Side-chain swaps in an antibody Fv against a Vogesella isomerase

The binder covers a largely helical surface of 5-carboxymethyl-2-hydroxymuconate Delta-isomerase from Vogesella. Two helices and nearby loop residues present a mix of nonpolar, polar and acidic side chains. All structures and outcomes here come from computational prediction rather than measurement, and real binding may differ.

Target sequence: MPHLYLEYSDNLAGFDAATALQQANLALEASGQFSEIDIKSRASMVSCYQVGTARDPQRAFIHARLAILEGRSEAVQQTLAQLVLDALLVHCPADPAQDVQVSCEIQQIARASYAKQHRHGQP

Starting Fv: VH: QVQLVQSGAEVKKPGASVKVSCKASGYTFTSHFINWMRQAPGQGLEWMGWIITSNDFKKYADKFQGRVTFTLDTSISTAYMELSRLRSDDTAVYYCARVSRLSWALDYWGQGTLVTVSS VL: DVVMTQSPLSLPVTLGQPASISCRSSQSLGKKKLYIILHWYLQKPGQSPQLLIYKDSNRASGVPDRFSGSGSGTDFTLKISRVEAEDVGVYYCMQALGLLLTFGQGTKLEIK

The two are predicted to dock like this:
């Protein structure tokens, strides 16, 4: 049900996207909004990007999109975005030469256009 | 100069409630989560939960769920922790602390508030 | 759910000698040094805790270079190269996986 999409510029040497996704999933679980197994996250490193109009190789970004079913209040959505943002910030590389912008936005999924099936695995 | 100043020591009877204040100064109060910890005499630190100071969302540690309430008054840069239905094993020093946004370390702590629960 | 286990719980040390404190987590805190969310605090007698080391190996402002942290996965170590009288107190490790905090039990360092 919740889907987290992480995109980041490829100039973040040492960024561990897998660990960042784990931290974000744990923070989303802690919110009380989702069943643990339903939280699905993925990351894409972007090799063709530009931050602003200057061609500055030290400018970087990490951007998350959290897709959730409609019906949660704006306050809950704001909380979810803040939790994801803080989870990402602690994993942002600390290279002082880089300007890194970290962001999270909420995208609502309409219930009428959403379908899901869970095929349970055998232990 | 970042500073967290807590309210004074309290003596309570079992079954009562206590409300501890934590006043912040030297930084933008709404930019950092406030955490609450406690420490029973001769014991280690125990995390009670945190509050998001910008929107009032609270996360309580499971042990305290149902007995603890975190609140804010952002107009005076103050966080509050209220613990209800006090028991003698709630006797402890209670601390507030803020997290660093970049590390989630507790970088500044209040001085502590001793709460004594005795009959 | 993450349990932090410190050893030893009591650490008597002779002035000027090295000291080492171990902290073990019930879950991996990560293997890449830059991303380990494991912090150390010192609580001196009669004082509030103070941040000593953050993110495994980074000294907080004003902390002497005789303090160092290291580790990865589930095993972490705080080292003091030469213990001084001002180092007396209780040392705590803390983790923040999923923005939920857990402390170790504490290690009381004393001068013998």
């Amino acid at each position: 049900m919740p889907h987290l999409y992480l995109e980041y510029s490829d100039n973040l040497a040492g960024f561990d996207a897998a660990t960042a996704l784990q931290q974000a999933n744990l923070a989303l679980e802690a919110s009380g909004q989702f069943s643990e197994i339903d939280i699905k996250s993925r990351a894409s490193m972007v090799s063709c990007y530009q931050v602003g109009t200057a061609r500055d190789p030290q400018r970087a970004f990490i951007h998350a999109r959290l897709a959730i079913l409609e019906g949660r209040s704006e306050a809950v959505q704001q909380t979810l975005a803040q939790l994801v943002l803080d989870a990402l910030l602690v994993h942002c590389p600390a290279d002082p030469a880089q300007d890194v912008q970290v962001s999270c936005e909420i995208q609502q999924i309409a219930r009428a256009s959403y379908a899901k099936q869970h095929r349970h695995g055998q232990p | 100069q970042v500073q967290l100043v807590q309210s004074g020591a309290e003596v309570k009877k079992p079954g009562a409630s206590v409300k501890v204040s934590c006043k912040a100064s030297g930084y933008t109060f709404t930019s950092h989560f406030i955490n609450w910890m406690r420490q029973a005499p001769g014991q280690g630190l125990e995390w009670m939960g945190w509050i998001i100071t910008s929107n009032d969302f609270k996360k309580y540690a499971d042990k305290f769920q149902g007995r603890v309430t975190f609140t804010l008054d952002t107009s005076i840069s103050t966080a509050y922790m209220e613990l209800s239905r006090l028991r003698s094993d709630d006797t402890a020093v209670y601390y507030c602390a803020r997290v660093s946004r970049l590390s989630w370390a507790l970088d500044y702590w209040g001085q502590g508030t001793l709460v004594t629960v005795s009959s | 759910d993450v349990v932090m286990t410190q050893s030893p719980l009591s650490l008597p040390v002779t002035l000027g000698q090295p000291a080492s404190i171990s902290c073990r987590s019930s879950q991996s805190l990560g293997k890449k040094k830059l991303y380990i969310i494991l912090h150390w605090y010192l609580q001196k007698p009669g004082q509030s805790p103070q941040l000593l080391i953050y993110k495994d190996s980074n000294r907080a402002s004003g902390v002497p270079d005789r303090f160092s942290g290291s580790g990865s996965g589930t095993d972490f170590t705080l080292k003091i190269s030469r213990v001084e009288a001002e180092d007396v107190g209780v040392y705590y490790c803390m983790q923040a996986l999923g923005l939920l905090l857990t402390f170790g039990q504490g290690t009381k360092l004393e001068i013998k």

Residues are numbered sequentially along each chain, not by an antibody scheme. Binder residues are marked VH or VL, and unmarked numbered residues belong to the target. Each variant is built on and compared with the template, the best design so far.

Briefly, what does swapping VH valine 99 to leucine do to binding?

Result: It impairs predicted binding. This CDR-H3 valine has no steady contact with the target, and the leucine variant cannot be placed with confidence, so the contacts do not explain the loss.

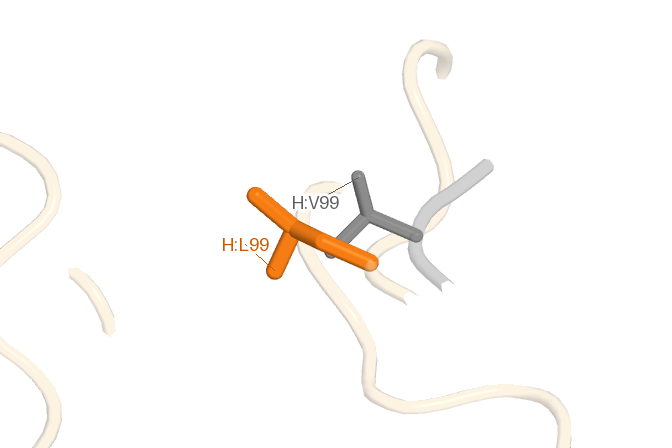
VH valine 99 to leucine, with the old side chain gray and the new one orange; target residues, blue in close-ups, are too distant to appear here. Throughout, dashed lines are the polar contacts of just the one model drawn; the text counts only contacts that most of the models share.

Compared with the template, does VH phenylalanine 33 to asparagine improve binding?

Result: No, predicted binding declines. The CDR-H1 ring lies against Gln82, Leu83 and Asp86, whereas asparagine only grazes Asp86. VL Lys32 also loses Asp16, VL Tyr35 stops packing against Gly14, and the VL Ala96 backbone loses its hydrogen bond to Gln23. A small polar group probably cannot replace the ring's broad surface.

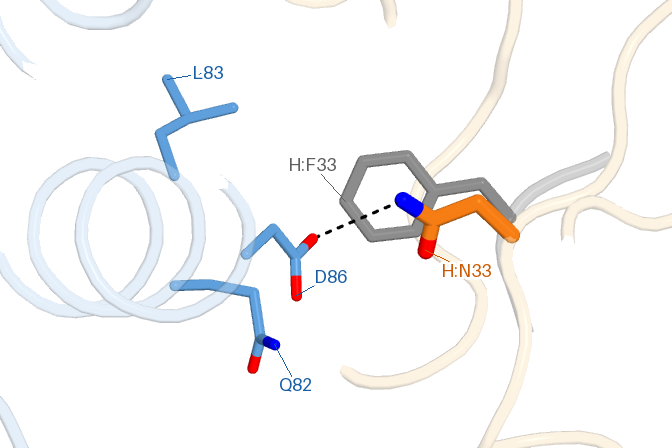
VH phenylalanine 33 to asparagine, beside Gln82, Leu83 and Asp86.

How would VH isoleucine 52 to tryptophan change the interaction?

Result: It is expected to weaken it greatly. In CDR-H2, the isoleucine just brushes Thr79, Gln82 and Leu83, and no reliable binding arrangement emerges with tryptophan. The double ring may be too bulky so near the helix.

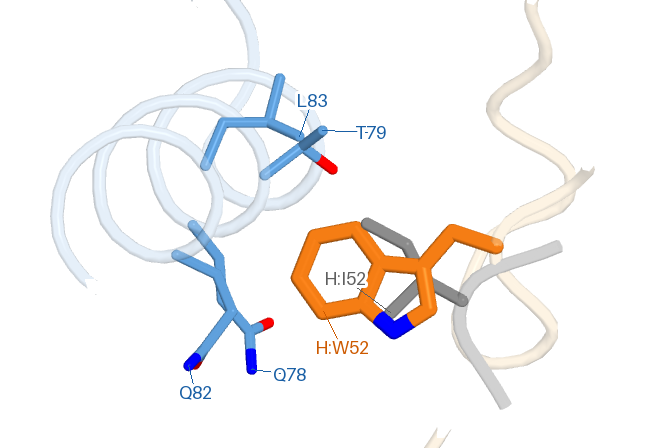
VH isoleucine 52 to tryptophan, with Gln78, Thr79, Gln82 and Leu83.

Does VH phenylalanine 33 to serine undermine what the template does well?

Result: Yes, it severely undermines predicted binding. With the ring that covers Gln82, Leu83 and Asp86 gone, the Fv's placement becomes uncertain. Serine is smaller than asparagine and fares worse, suggesting that this site needs bulk.

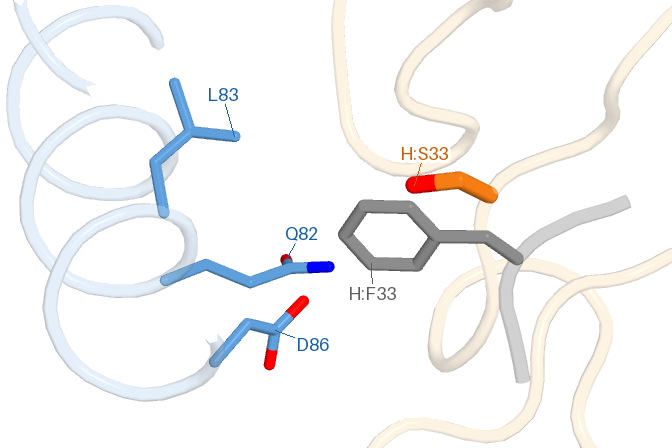
VH phenylalanine 33 to serine, beside Gln82, Leu83 and Asp86.

In short, how does VL lysine 32 to arginine affect binding?

Result: It has essentially no predicted effect, and the template keeps lysine. Either side chain reaches from CDR-L1 to rest against Asp16. Both are long and positively charged, which plausibly makes them interchangeable beside this acid.

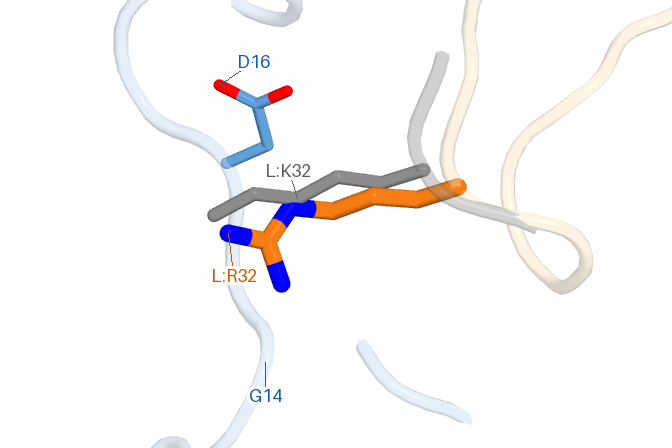
VL lysine 32 to arginine, near Gly14 and Asp16.

Does the VH lysine 59 to methionine variant bind better than the template?

Result: No, computed binding declines sharply. The CDR-H2 lysine donates a hydrogen bond to the Ala30 backbone, while the variant has no dependable modelled position. Methionine has similar reach but lacks the charged amino tip, which may be what matters.

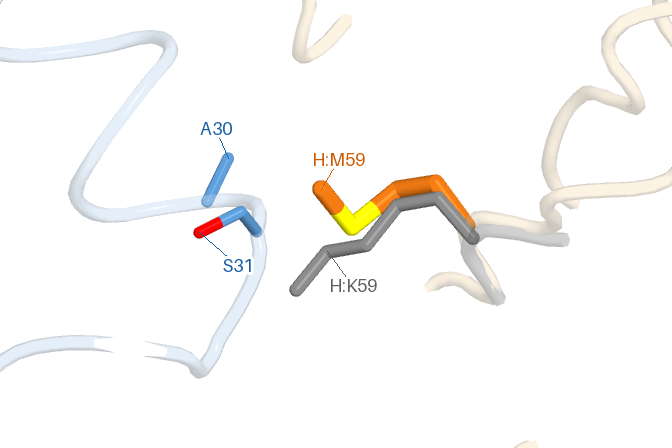
VH lysine 59 to methionine, overlaid on the template's pose near Ala30 and Ser31.

How would VH arginine 101 to leucine, together with VH tryptophan 104 to aspartate, change the interaction?

Result: The pair is predicted to weaken it greatly. In CDR-H3, the arginine forms a salt bridge with Asp86, and the tryptophan hydrogen-bonds to Asp86 and leans on Val90. The variant yields no trustworthy complex. Removing a positive charge and adding a negative one near Asp86 is probably unfavorable, though neither swap can be blamed alone.

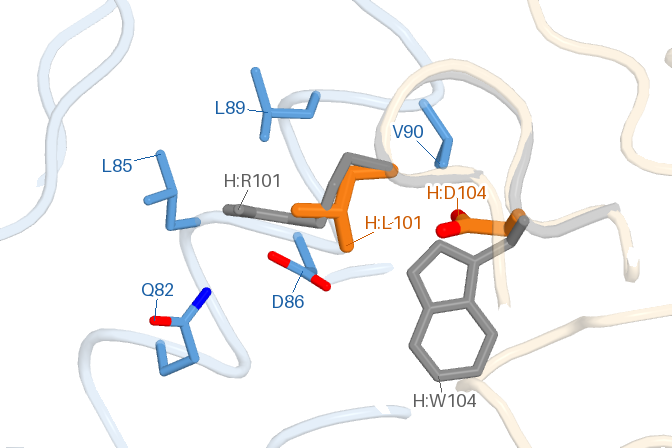
VH arginine 101 to leucine and VH tryptophan 104 to aspartate, overlaid on the template's pose with Gln82, Leu85, Asp86, Leu89 and Val90.

Does VL isoleucine 37 to histidine undermine the template's hold on the target?

Result: Yes, it undermines the modelled hold. The CDR-L1 isoleucine sits against Val90 and His91. Histidine keeps both contacts, reaches Gln23 and hydrogen-bonds to His91, but VH Lys59 loses its bond to the Ala30 backbone. The local gains may not repay that loss or the cost of placing a polar ring beside valine.

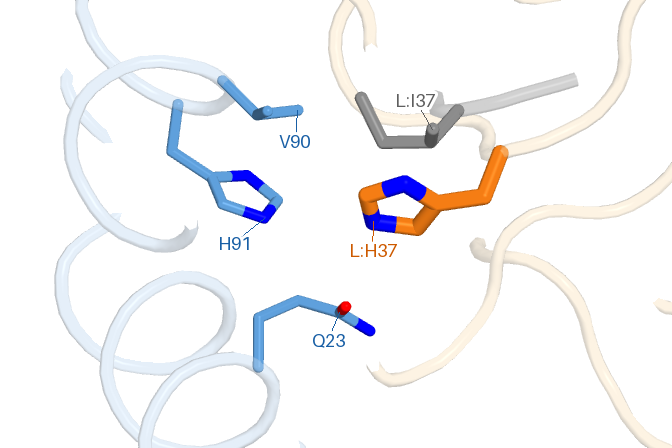
VL isoleucine 37 to histidine, with Gln23, Val90 and His91.

Briefly, what does VL glycine 98 to serine do to binding?

Result: It badly impairs predicted binding. This CDR-L3 glycine hydrogen-bonds to Gln23 through its backbone, and with serine the docking is unresolved. The loop may need a backbone shape that favors glycine, or lack room for a side chain.

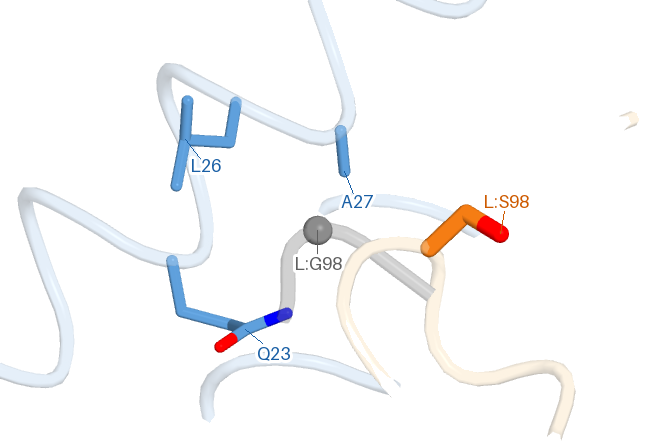
VL glycine 98 to serine, near Gln23, Leu26 and Ala27.

Relative to the template, does pairing VH phenylalanine 33 to isoleucine with VH tryptophan 104 to tyrosine improve binding?

Result: No, expected binding falls steeply. The original rings together cover Gln82, Leu83, Asp86 and Val90, and the tryptophan hydrogen-bonds to Asp86. The variant's contacts cannot be read reliably. Smaller side chains may leave gaps along the helix, but their separate effects are unknown.

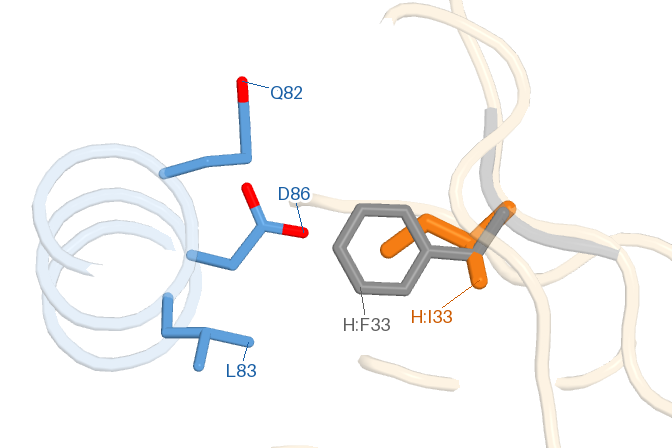
VH phenylalanine 33 to isoleucine, overlaid on the template's pose beside Gln82, Leu83 and Asp86.

How would VH lysine 59 to tryptophan change the interaction?

Result: It is expected to weaken it. The amino group that bonds to the Ala30 backbone is removed, and no convincing fit emerges. Tryptophan costs less than methionine, but neither largely nonpolar side chain seems able to stand in for lysine.

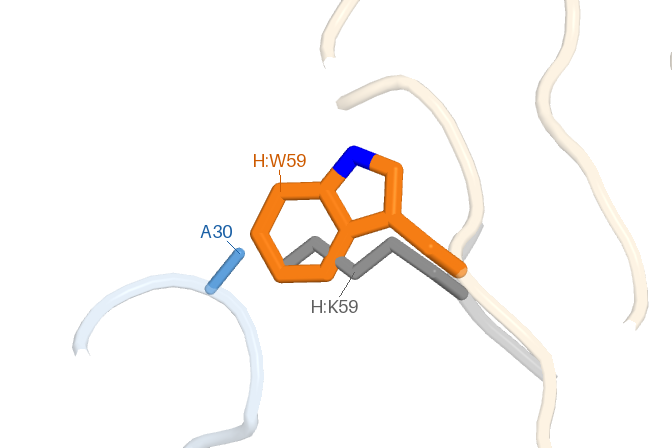
VH lysine 59 to tryptophan, beside Ala30.

Does VH asparagine 55 to threonine undermine the template's strengths?

Result: No, it is predicted to build on them, and this variant becomes the template. Threonine preserves the CDR-H2 hydrogen bond to Thr79 and adds packing against Gln78. VH Ile52 also settles against Leu83, although the VL Ala96 backbone bond to Gln23 disappears. Threonine likely suits this spot by offering a hydroxyl for bonding and a methyl for packing.

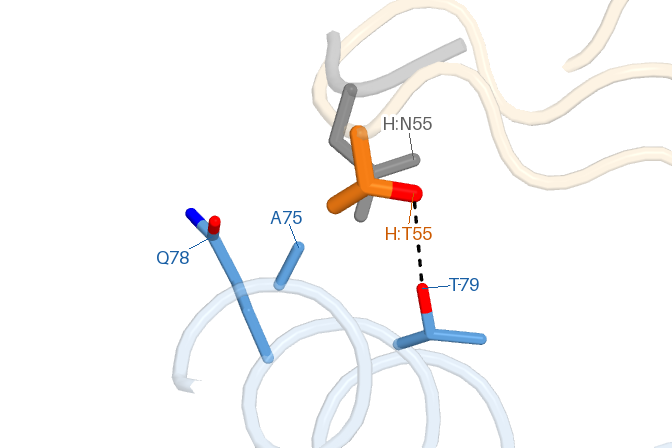
VH asparagine 55 to threonine, with Ala75, Gln78 and Thr79.

In brief, how does VH phenylalanine 57 to aspartate affect binding?

Result: It greatly impairs computed binding. The CDR-H2 ring spans both helices, touching Ser31 and Thr79, whereas the aspartate variant cannot be positioned with any assurance. A short charged group probably cannot fill that space and is costly to bury.

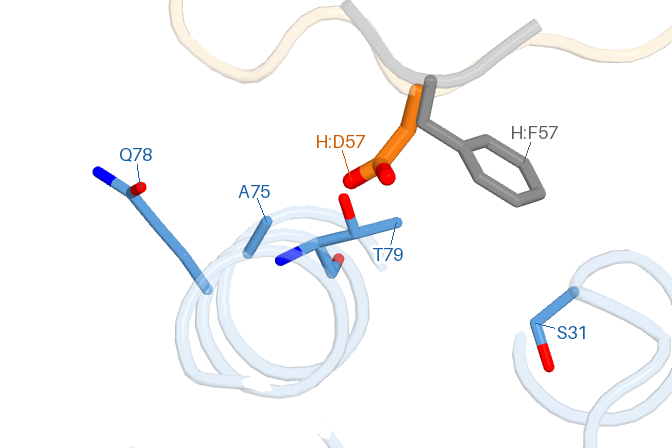
VH phenylalanine 57 to aspartate, overlaid on the template's pose with Ser31, Ala75, Gln78 and Thr79.

Compared with the template, does VH isoleucine 52 to leucine plus VL aspartate 56 to glutamate improve binding?

Result: Yes, predicted binding improves, and both swaps enter the template. Where the isoleucine meets Leu83, leucine lies against Thr79 and Gln82. VH Leu102 gains contact with Leu89, and the VL Ala96 backbone bond to Gln23 returns. In CDR-L2, neither acid at VL position 56 touches the target steadily. Leucine's different branching may fit the helix better, but no variant separates the swaps.

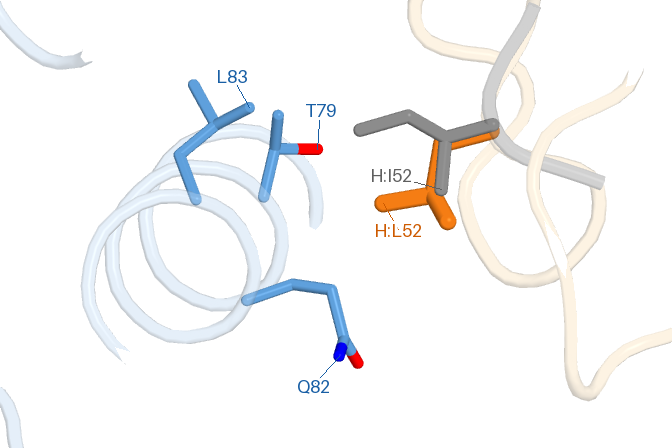
VH isoleucine 52 to leucine, with Thr79, Gln82 and Leu83.

How would VH threonine 55 to phenylalanine change the interaction?

Result: It is predicted to weaken it sharply. In the current template, threonine nestles against Ala75 and Gln78 and hydrogen-bonds to Thr79. Phenylalanine leaves the binding geometry in doubt, perhaps because it crowds the helix and has no hydroxyl to offer.

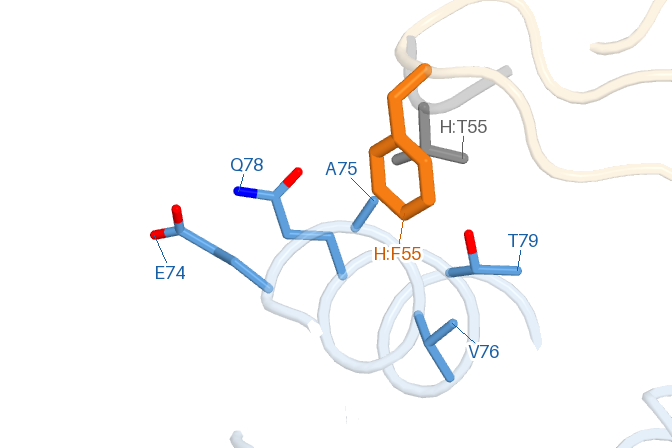
VH threonine 55 to phenylalanine, overlaid on the template's pose with Glu74, Ala75, Val76, Gln78 and Thr79.

Does VH leucine 52 to threonine undermine what the template does well?

Result: Yes, modelled binding suffers heavily. Leucine rests on Thr79 and Gln82, while threonine gives no credible bound arrangement. Taken with the tryptophan variant, this suggests a space suited to a medium-sized nonpolar side chain.

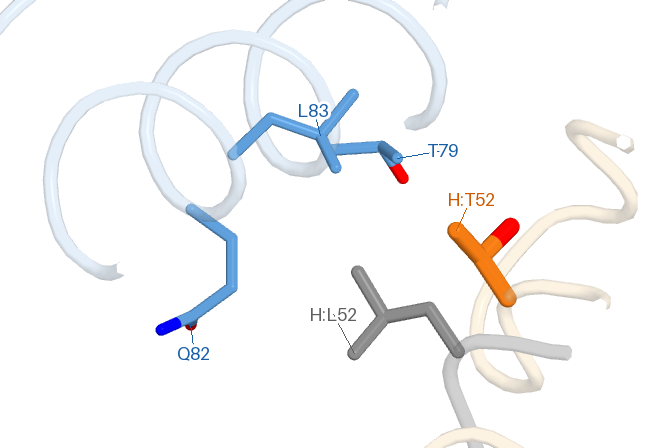
VH leucine 52 to threonine, with Thr79, Gln82 and Leu83.

Briefly, what does VH phenylalanine 33 to tyrosine do to binding?

Result: It improves predicted binding, and the swap is kept. In this template phenylalanine contacts Gln82 and Leu83, whereas tyrosine lies against Leu83 and Asp86 and hydrogen-bonds to the latter. VH Lys59 gains packing with Ala30, and VL Leu99 with Asp86. In exchange, VH Leu102 leaves Leu89, and the hydrogen bonds from VH Trp104 to Asp86 and VL Ala96 to Gln23 are lost. The benefit probably comes from keeping the ring while adding a hydroxyl for the acid.

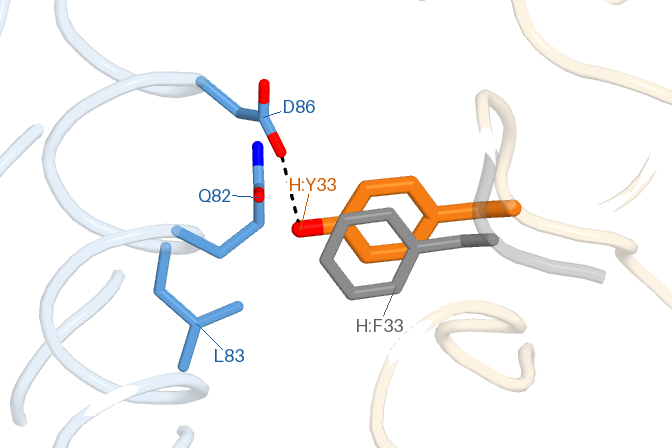
VH phenylalanine 33 to tyrosine, beside Gln82, Leu83 and Asp86.

The best design overall carries VH Tyr33, VH Leu52, VH Thr55 and VL Glu56. It ranks far above the start in predicted binding, and its interface is modelled with moderate confidence.

Final Fv: VH: QVQLVQSGAEVKKPGASVKVSCKASGYTFTSHYINWMRQAPGQGLEWMGWILTSTDFKKYADKFQGRVTFTLDTSISTAYMELSRLRSDDTAVYYCARVSRLSWALDYWGQGTLVTVSS VL: DVVMTQSPLSLPVTLGQPASISCRSSQSLGKKKLYIILHWYLQKPGQSPQLLIYKESNRASGVPDRFSGSGSGTDFTLKISRVEAEDVGVYYCMQALGLLLTFGQGTKLEIK

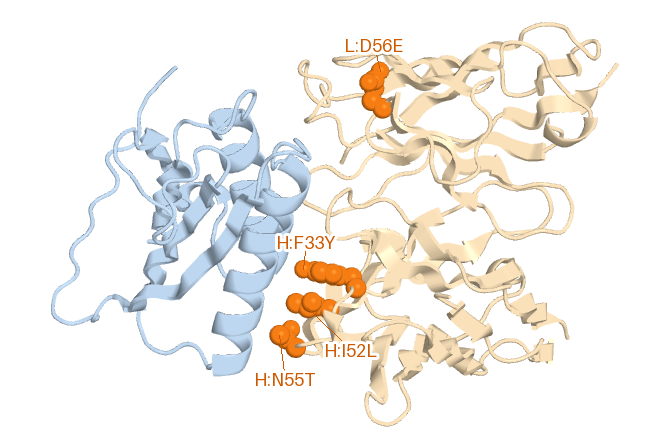
The whole final complex, with the target pale blue, the binder pale orange and the side chains that differ from the start as orange spheres.

Along the helix bearing Asp86, the predictions favor an aromatic ring with a hydrogen-bond donor at VH 33, a medium nonpolar side chain at VH 52 and a compact hydroxyl-bearing one at VH 55. VH Arg101 pairs with Asp86, while VH Trp50 covers Leu83, and VH Trp104 and nonpolar VL Ile37 cover Val90. Toward the other helix, they favor a ring at VH 57, lysine at VH 59 and glycine at VL 98. VL Tyr35 and VL Lys55 bond to the target's backbone, and VL Leu99 and VL Leu100 cover Ala27 and Ala30, though no variant tests these residues.

The predictions argue against small polar replacements for the contact rings, large rings at VH 52 or VH 55, nonpolar substitutes for VH Lys59, leucine in place of VH Val99, and stripping CDR-H3 of its partners for Asp86. They favor modest changes of shape that preserve packing and offer hydrogen bonds to Thr79 and Asp86.